Q: Which surface of the target does this nanobody cover? The target is a large polyvalent protein associated domain-containing protein from Bacteroidota, possibly just one domain of it.

Target sequence: MKIRIKGNSVRFRLTKTEVEELCSKGAIEEVTHFKNKPFAYAVKRTTKEGIHATFEQDAITLHVDERLLDGWNHNDKVGFDHAEKIDSETTLSILLEKDFVCLDERLEDQSDNYPNPKMESQY

Starting nanobody: QVQLVESGGGLVQAGDSLRLSCAASGRTSSIYAMGWFRQAPGKERERVASINSYDGSTDYADSVKGRFTISRDNAKRTLYLQMNTLKPEDTAVYYCAALDLDGKTYWGQGTQVTVSS

Predicted starting complex, target first:
Amino acid sequence: MKIRIKGNSVRFRLTKTEVEELCSKGAIEEVTHFKNKPFAYAVKRTTKEGIHATFEQDAITLHVDERLLDGWNHNDKVGFDHAEKIDSETTLSILLEKDFVCLDERLEDQSDNYPNPKMESQY
Amino acid sequence: QVQLVESGGGLVQAGDSLRLSCAASGRTSSIYAMGWFRQAPGKERERVASINSYDGSTDYADSVKGRFTISRDNAKRTLYLQMNTLKPEDTAVYYCAALDLDGKTYWGQGTQVTVSS
């Protein structure tokens, strides 16, 4: 699972296996261990409408409406975005997406819903 | 719906440069990625280059790396392909493509590029 934070935006990228785990178990989490404490980033299913982000106890959690996740492991939806208003002057951009290797694999072979992982090794 | 219109194709000599343009119109706010594909006669369509609409990351086929550059002008809703040091094997119909967040793919009509030796 990949997380990218740039300015006031957060982007989560999930592999095919991680999307399957999220849809079947309702959560996926990764932990990065620093010397003094761990940092976690997670995606969790919720009954609340839409997609929302929290930062609590050294964890970034994306809370995703169960209705959005219904069948996402088997359909053609690339992902979900949301512009979450934090206050009158601040908006958090959220993107949850399938991790694709390249555009042609997505455009040409829809039976193989996700890209070949060997292309991702260039990160 | 998204409509894509390519322009800038033509007949050139090996070593020449050419710039393709793709004008996008319609519901462009949901576009996740755009790219250029090409198809030579009797061959399968292949990816040339792509750009992610969300973070601007680019990807290139090995055969065009260092020669071709994909770019986008968000204000004009236009995708570009700068093709330098053209070779006869670059001869193909070039297609603009877009992928939206729902997973739907849109194609342009294509523009012919012919590179003579």
């Amino acid at each position: 699972m990949k997380i990218r934070i740039k300015g006031n935006s957060v982007r989560f990228r999930l592999t095919k296996t991680e999307v399957e785990e999220l849809c079947s178990k309702g959560a996926i989490e990764e932990v990065t261990h620093f010397k003094n404490k761990p940092f976690a980033y997670a995606v969790k299913r919720t009954t609340k409408e839409g997609i929302h982000a929290t930062f609590e106890q050294d964890a970034i959690t994306l809370h995703v409406d169960e209705r959005l996740l219904d069948g996402w492991n088997h359909n053609d939806k690339v992902g979900f975005d949301h512009a979450e208003k934090i206050d009158s002057e601040t908006t958090l951009s959220i993107l949850l997406e399938k991790d694709f290797v390249c555009l042609d694999e997505r455009l040409e072979d829809q039976s193989d819903n996700y890209p070949n992982p060997k292309m991702e090794s260039q990160y | 719906q998204v409509q894509l219109v390519e322009s800038g194709g033509g007949l050139v000599q090996a070593g020449d440069s050419l710039r393709l343009s793709c004008a996008a119109s319609g519901r462009t706010s949901s576009i996740y990625a755009m790219g250029w594909f090409r198809q030579a006669p009797g061959k399968e369509r292949e990816r040339v280059a792509s750009i992610n609409s969300y973070d601007g990351s680019t990807d290139y086929a090995d055969s065009v790396k260092g020669r071709f550059t994909i770019s986008r002008d968000n204000a004009k809703r236009t995708l570009y392909l700068q093709m330098n040091t053209l070779k006869p094997e670059d001869t193909a119909v070039y297609y603009c493509a877009a992928l939206d967040l729902d997973g739907k793919t849109y194609w342009g009509q294509g523009t012919q590029v012919t590179v003579s030796s």

A: It covers strands bearing the target's R4, R11, L95 and E97, plus loops around K77, V78 and L103. Every verdict on binding here rests on computed structures and their evaluation, not on experiments. Numbering is sequential along each chain, without an antibody scheme, and all changes are in the binder.

Q: The starting design is the current lead. What does D102→L do?

A: D102, in CDR3, forms a salt bridge with target K77. The change is predicted to be very damaging, and no reliable binding arrangement emerges. Leucine is similar in size but uncharged, so the lost charge pairing is a likely cause.

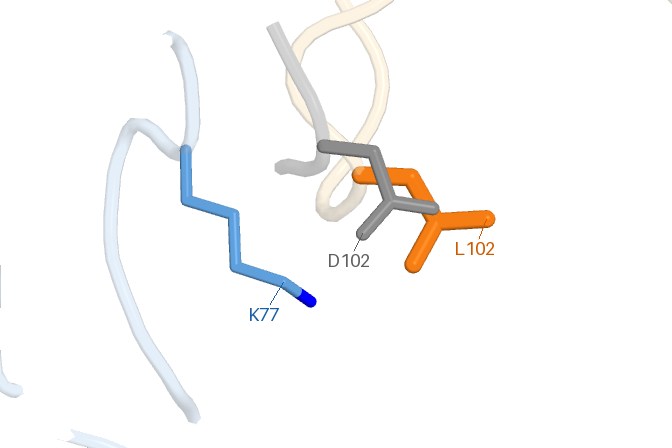
D102→L is overlaid on the earlier pose beside target K77, with the old side chain gray, the new one orange and target residues blue. Dashes in these pictures mark polar contacts in a single prediction; the discussion ignores those that don't recur across predictions.

Q: What about Y32→L, M34→Q and L99→F together?

A: In CDR1, Y32 rests against target V78 and E97, hydrogen bonding to the latter, while M34 grazes target L103. L99, in CDR3, contacts target V78, L103, R106 and L107. Predicted affinity is much lower, and the binder's placement becomes uncertain. Losing the tyrosine's hydrogen bond or crowding position 99 could each contribute.

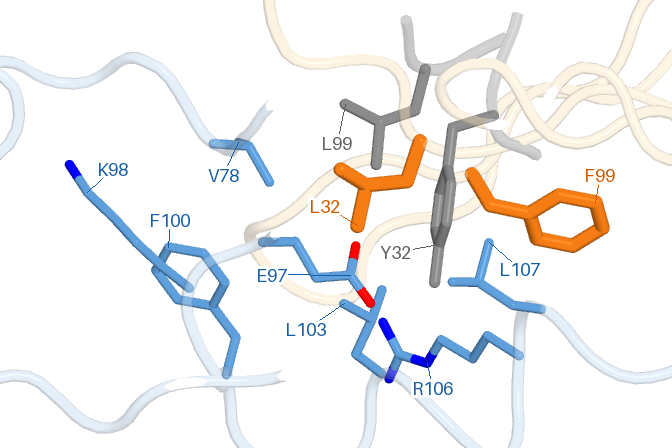
Y32→L and L99→F appear with target V78, E97, L103, R106 and L107.

Q: How do N52→K, D59→W and A98→D fare?

A: N52, in CDR2, brushes target R11, A98 brushes target L107, and D59 has no consistent partner. This step is expected to hurt. No dependable complex is modelled, but a lysine near R11 might be repelled by it.

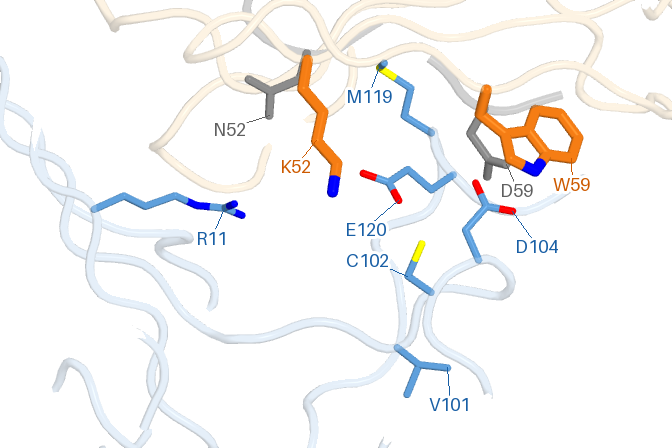
N52→K and D59→W are drawn with target R11, C102, D104 and M119.

Q: And G35→R, L101→R and T105→A?

A: L101 makes a main-chain hydrogen bond with the backbone of target V78 and lies against G79 and D81. G35 skims target L103, and T105 contacts target L107. The trio is predicted to diminish binding sharply, leaving no clear docking position. Two long, charged arginines may be hard to accommodate, though no single change can be blamed.

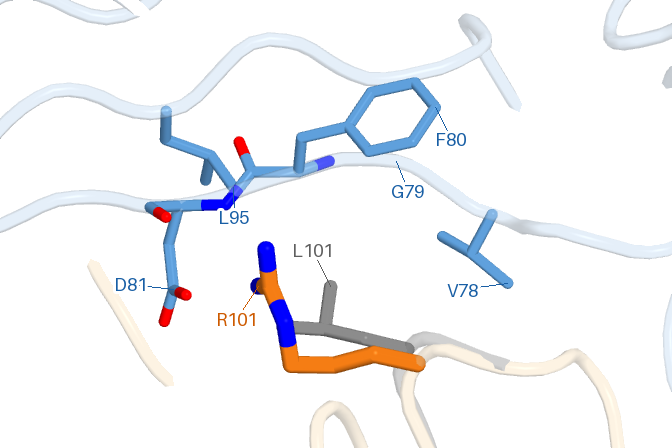
L101→R is overlaid on the earlier pose near target V78, G79 and D81.

Q: What happens with S50→I alone?

A: S50, in CDR2, sits against target L103. Isoleucine is predicted to be advantageous, and this variant becomes the current lead. I50 itself holds no consistent contact here, but the binder shifts. Its R47 gains a hydrogen bond to target N116 and its D59 meets target C102, while its F37 and L99 leave target L107. The larger, nonpolar side chain may act indirectly, by reseating the binder.

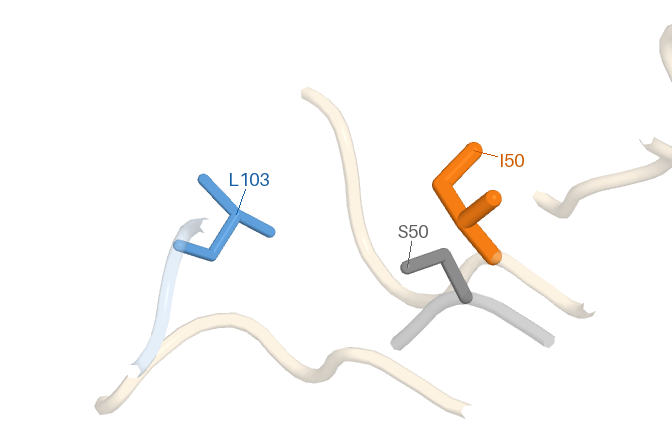
S50→I is shown with target L103.

Q: With I50 carried forward, what does G103→S do?

A: The binder's G103, in CDR3, only grazes target D76, K77 and V78. The variant is a far poorer predicted binder, with no trustworthy placement. The loop may need glycine's backbone freedom, or lack room for even a small side chain.

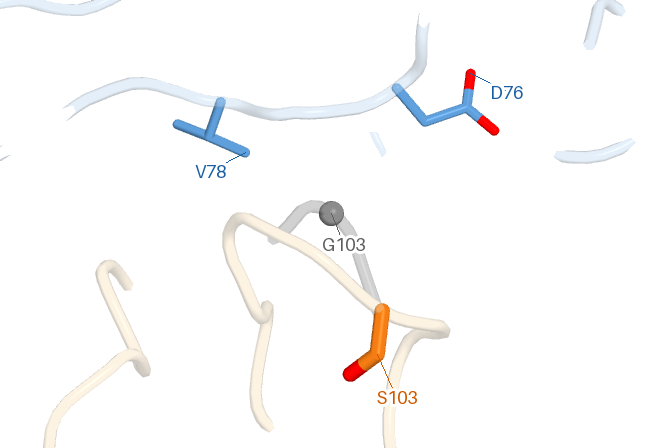
G103→S is overlaid on the earlier pose beside target D76 and V78.

Q: What about Y54→M?

A: In the current lead, Y54 of CDR2 lies against target D81 and L95 and hydrogen bonds to D81. Predicted affinity is lower. Methionine keeps L95 but loses D81, and binder R47 leaves target L103 and N116, although contacts with target R11 and G79 appear elsewhere. A flexible chain probably covers these strands less well than a ring.

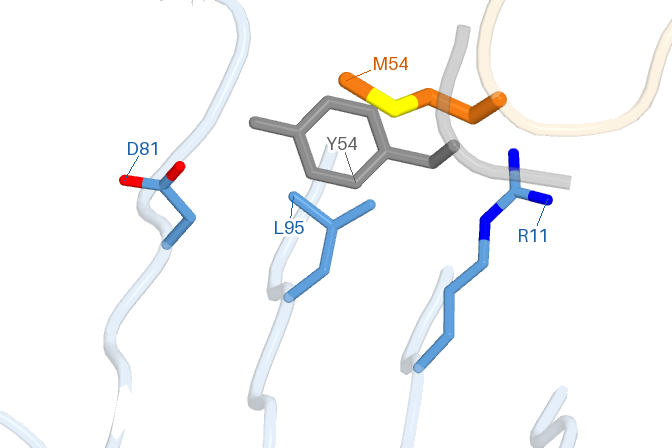
Y54→M appears with target R11, D81 and L95.

Q: And Y32→R?

A: Y32 now touches target V78, E97 and F100, still hydrogen bonding to E97. The change is expected to hurt badly, and the complex cannot be modelled with confidence. Arginine could in principle pair with E97, but that apparently does not replace the ring's fit against nonpolar neighbours.

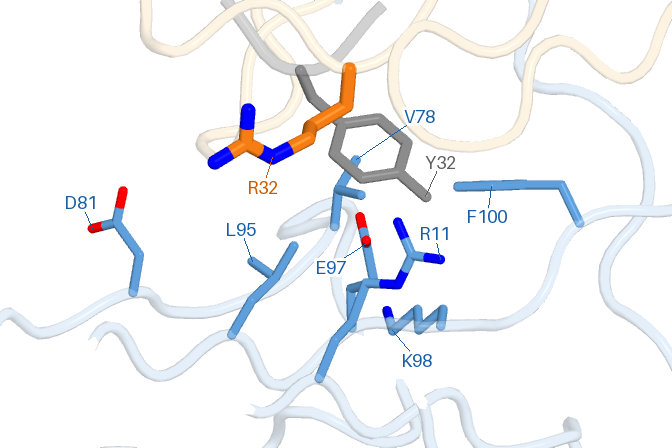
Y32→R is drawn among target R11, V78, E97 and F100.

Q: How does L99→E fare?

A: L99 now nestles against target V78 and P117. Glutamate is predicted to be severely damaging. No convincing arrangement results, plausibly because a charge is costly to bury against two nonpolar residues.

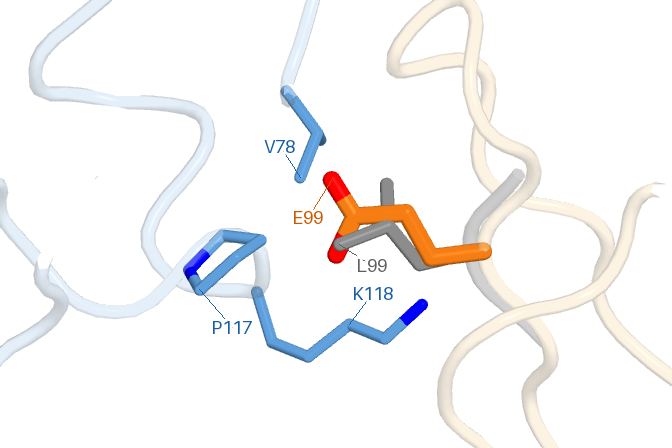
L99→E is overlaid on the earlier pose near target V78, P117 and K118.

Q: What comes of D55→E, D59→Y and D102→S?

A: D55, in CDR2, forms salt bridges with target R4 and R11, as D102 does with target K77. D59 contacts target C102 and L103, near the similarly charged D104. This step is predicted to diminish binding. E55 pairs with R11 and R13 and leaves R4, Y59 keeps only L103, and S102 merely brushes the K77 loop. Binder R47 also loses target N116. The missing K77 bridge may matter most, in line with D102→L.

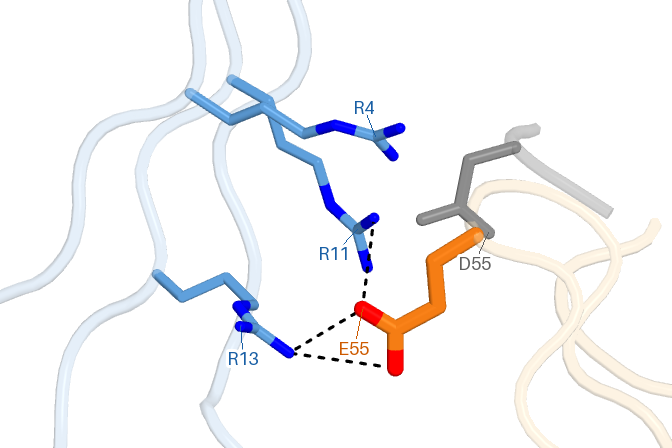
D55→E is shown with target R4, R11 and R13.

Q: And D59→R, L101→E and D102→W?

A: D59 lies by target C102 and L103, L101 runs along target V78, G79 and D81, and D102 pairs with target K77. Predicted affinity is far lower, with no dependable geometry to inspect. Possible reasons include repulsion between E101 and target D81 and, again, removal of K77's partner.

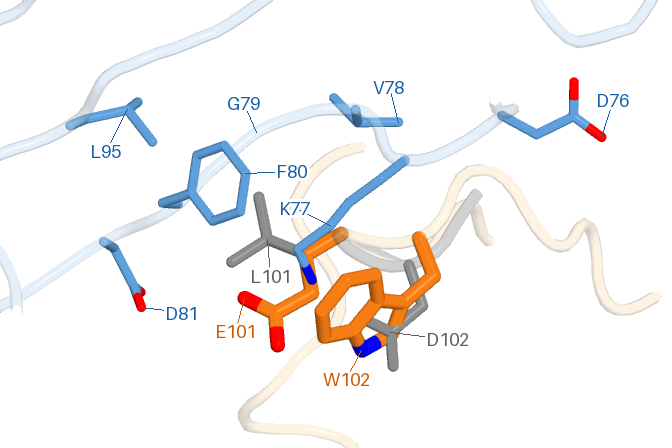
L101→E and D102→W are overlaid on the earlier pose near target K77, V78, G79 and D81.

Q: What about S30→G, Y54→F and S57→E?

A: Neither serine has a regular partner, while Y54 engages target D81 and L95. The combination is predicted to boost binding and becomes the current lead. G30 stays out of contact. F54 gives up D81 and settles against target S9, V10, R11, S93, I94 and L95. E57 lies against target R4 and forms salt bridges with R11 and R13, and binder D55 adds a backbone hydrogen bond to target K6. A second acid facing the arginine cluster is a plausible source of the gain, but this step does not isolate it.

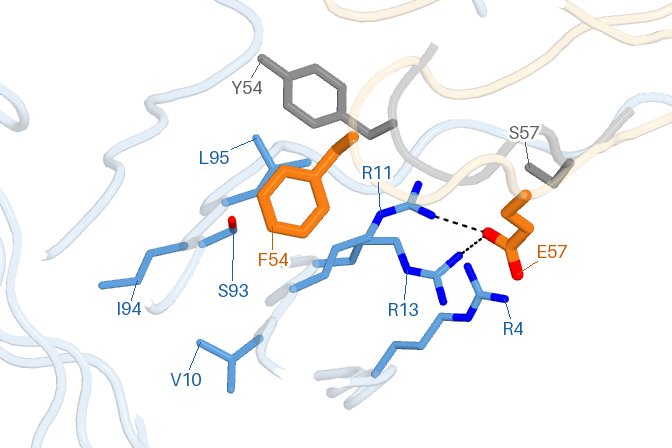
Y54→F and S57→E appear with target R4, V10, R11, R13 and L95.

Q: From there, what do I50→S, D55→S and E57→S do?

A: I50 now touches target L103, and the two acids between them pair with target R4, R11 and R13. The result is a much poorer predicted binder whose position is unresolved. Serines cannot balance the arginines' charge, and undoing the earlier isoleucine change probably adds to the cost.

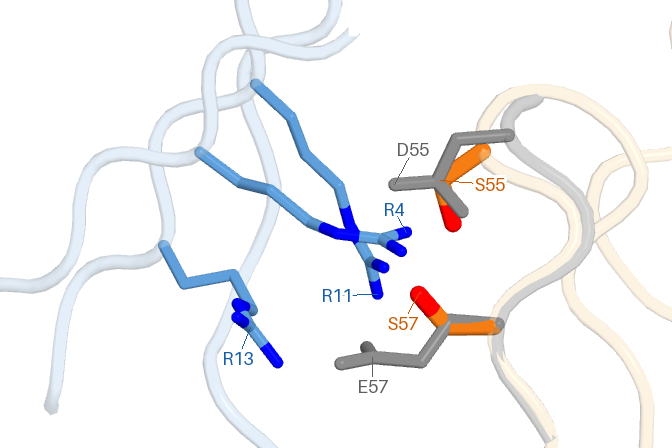
D55→S and E57→S are overlaid on the earlier pose beside target R4, R11 and R13.

Q: How do S29→T, D59→E and T105→Y fare?

A: S29 has no lasting contact. D59 touches target C102 and L103, hydrogen bonds to the L103 backbone and pairs with R106. T105 touches target M119 and hydrogen bonds to the E120 backbone. This step is expected to help, and all three changes enter the current lead.

T29 remains unengaged. E59 keeps L103 and stays near target D104, but loses C102 and R106. Y105 spreads over target P117, K118 and M119 and hydrogen bonds to the P117 backbone. The ring's broader coverage may explain the gain, though it is not tested alone.

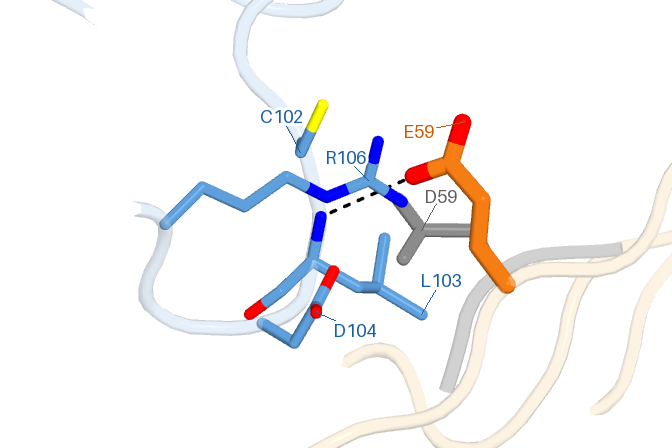
D59→E is drawn with target C102, L103, D104 and R106.

Q: What does Y32→K do?

A: Y32 still lies against target V78, E97 and F100, with its hydrogen bond to E97. Lysine is predicted to be damaging. It retains V78 and F100 and forms a salt bridge with E97, but brings positive charge close to target R11. That repulsion and the missing ring may outweigh the new pairing.

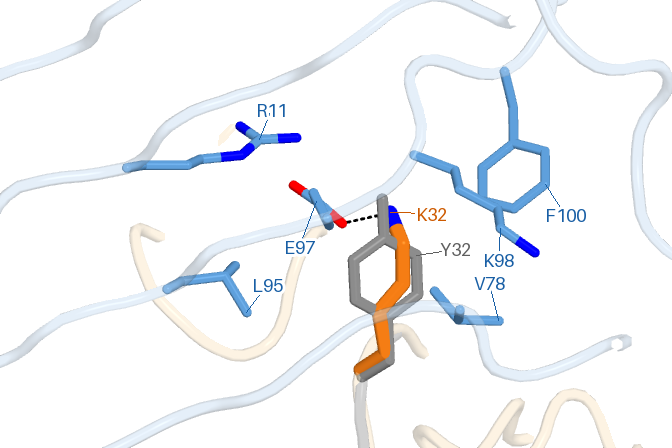
Y32→K appears among target R11, V78, E97 and F100.

Q: And Y32→D, F54→A and K104→E?

A: Y32 occupies its site by target E97, F54 covers the strands around target V10 and L95, and K104 has no stable partner. Together they are predicted to diminish binding greatly, and no reliable complex emerges. Removing both rings probably costs much packing, and D32 could repel E97.

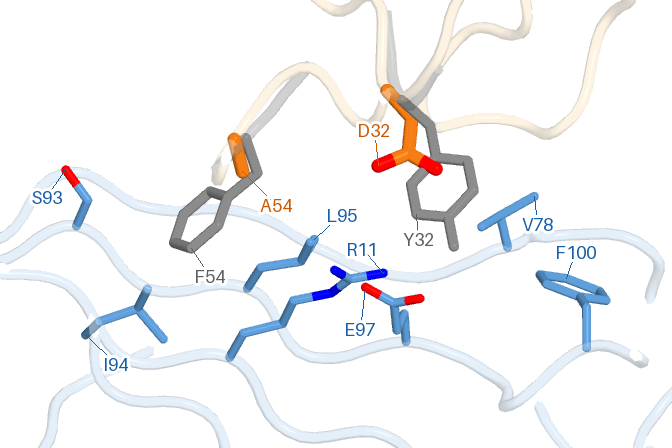
F54→A and Y32→D are overlaid on the earlier pose near target R11, V78, L95 and E97.

Q: What about F54→Y on its own?

A: F54 contacts target S9 through R11 and S93 through L95. Tyrosine is predicted to be tolerated, with affinity about unchanged, so the current lead keeps F54. Y54 returns to target D81 and L95, hydrogen bonding to D81. Binder E57 gains a salt bridge to target R4, while D55 loses packing against target R11. Either ring seems to serve, which suggests the earlier gain owes more to E57 than to F54.

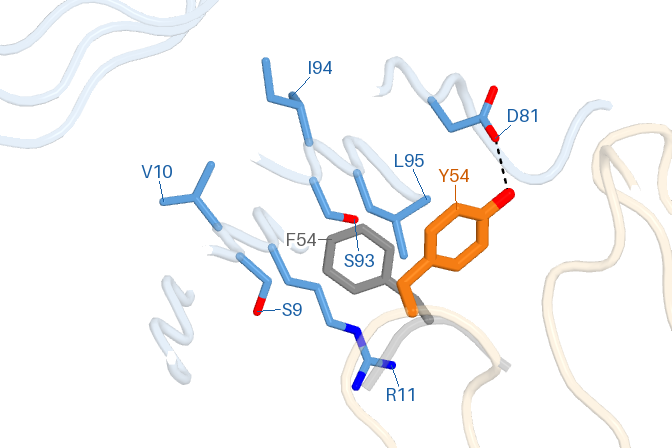
F54→Y is shown with target V10, R11, D81 and L95.

Q: What comes of E57→F, E59→P and K104→N?

A: E57 pairs with target R11 and R13, E59 hydrogen bonds to the backbone of target L103, and K104 is unengaged. Predicted affinity is much lower. F57 and P59 make only glancing contact, N104 finds no partner, and binder Y32, I50 and D62 lose target F100, L103 and D104, respectively. The lost salt bridges probably matter, and proline may also distort the binder's backbone.

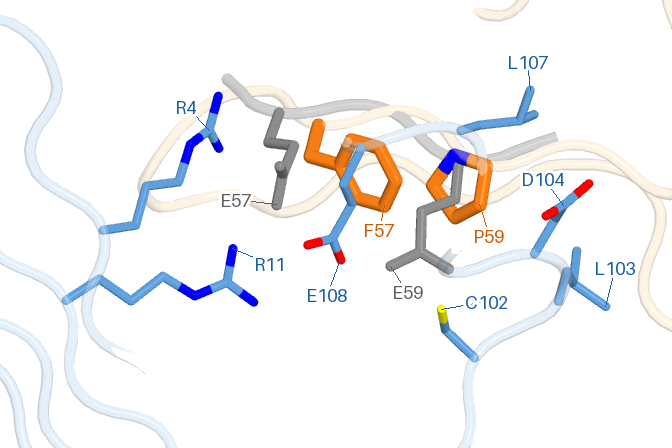
E57→F and E59→P are drawn with target R4, R11, L103 and D104.

Q: Which design is best overall?

A: It is the current lead, a far better predicted binder than the start, with a confidently modelled interface. It carries S29→T, S30→G, S50→I, Y54→F, S57→E, D59→E and T105→Y.

Final sequence: QVQLVESGGGLVQAGDSLRLSCAASGRTTGIYAMGWFRQAPGKERERVAIINSFDGETEYADSVKGRFTISRDNAKRTLYLQMNTLKPEDTAVYYCAALDLDGKYYWGQGTQVTVSS

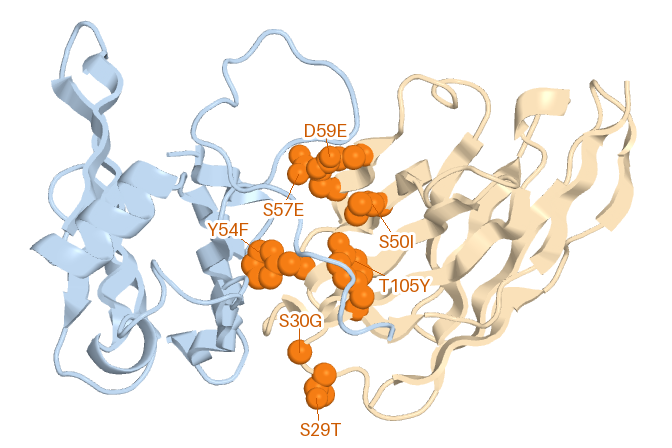
The whole final complex shows the target in pale blue and the binder in pale orange, with side chains that differ from the start as orange spheres.

Q: So what does this target want from a binder?

A: In CDR2, the predictions favor acids at 55 and 57 facing target R4, R11 and R13, phenylalanine or tyrosine at 54 over target L95, and isoleucine at 50 near target L103. In CDR1 they favor tyrosine at 32, which combines packing with a hydrogen bond to target E97. In CDR3 they favor leucines at 99 and 101, aspartate at 102 for target K77, and glycine at 103. Glutamate at 59 and tyrosine at 105 also fit, though their support comes from a combined step.

The predictions argue against removing the acids that face the target's basic residues, replacing the rings at 32 and 54 with nonaromatic side chains, or putting charge at 99 and probably 101. They also caution against enlarging the binder's G103, however lightly it touches the target.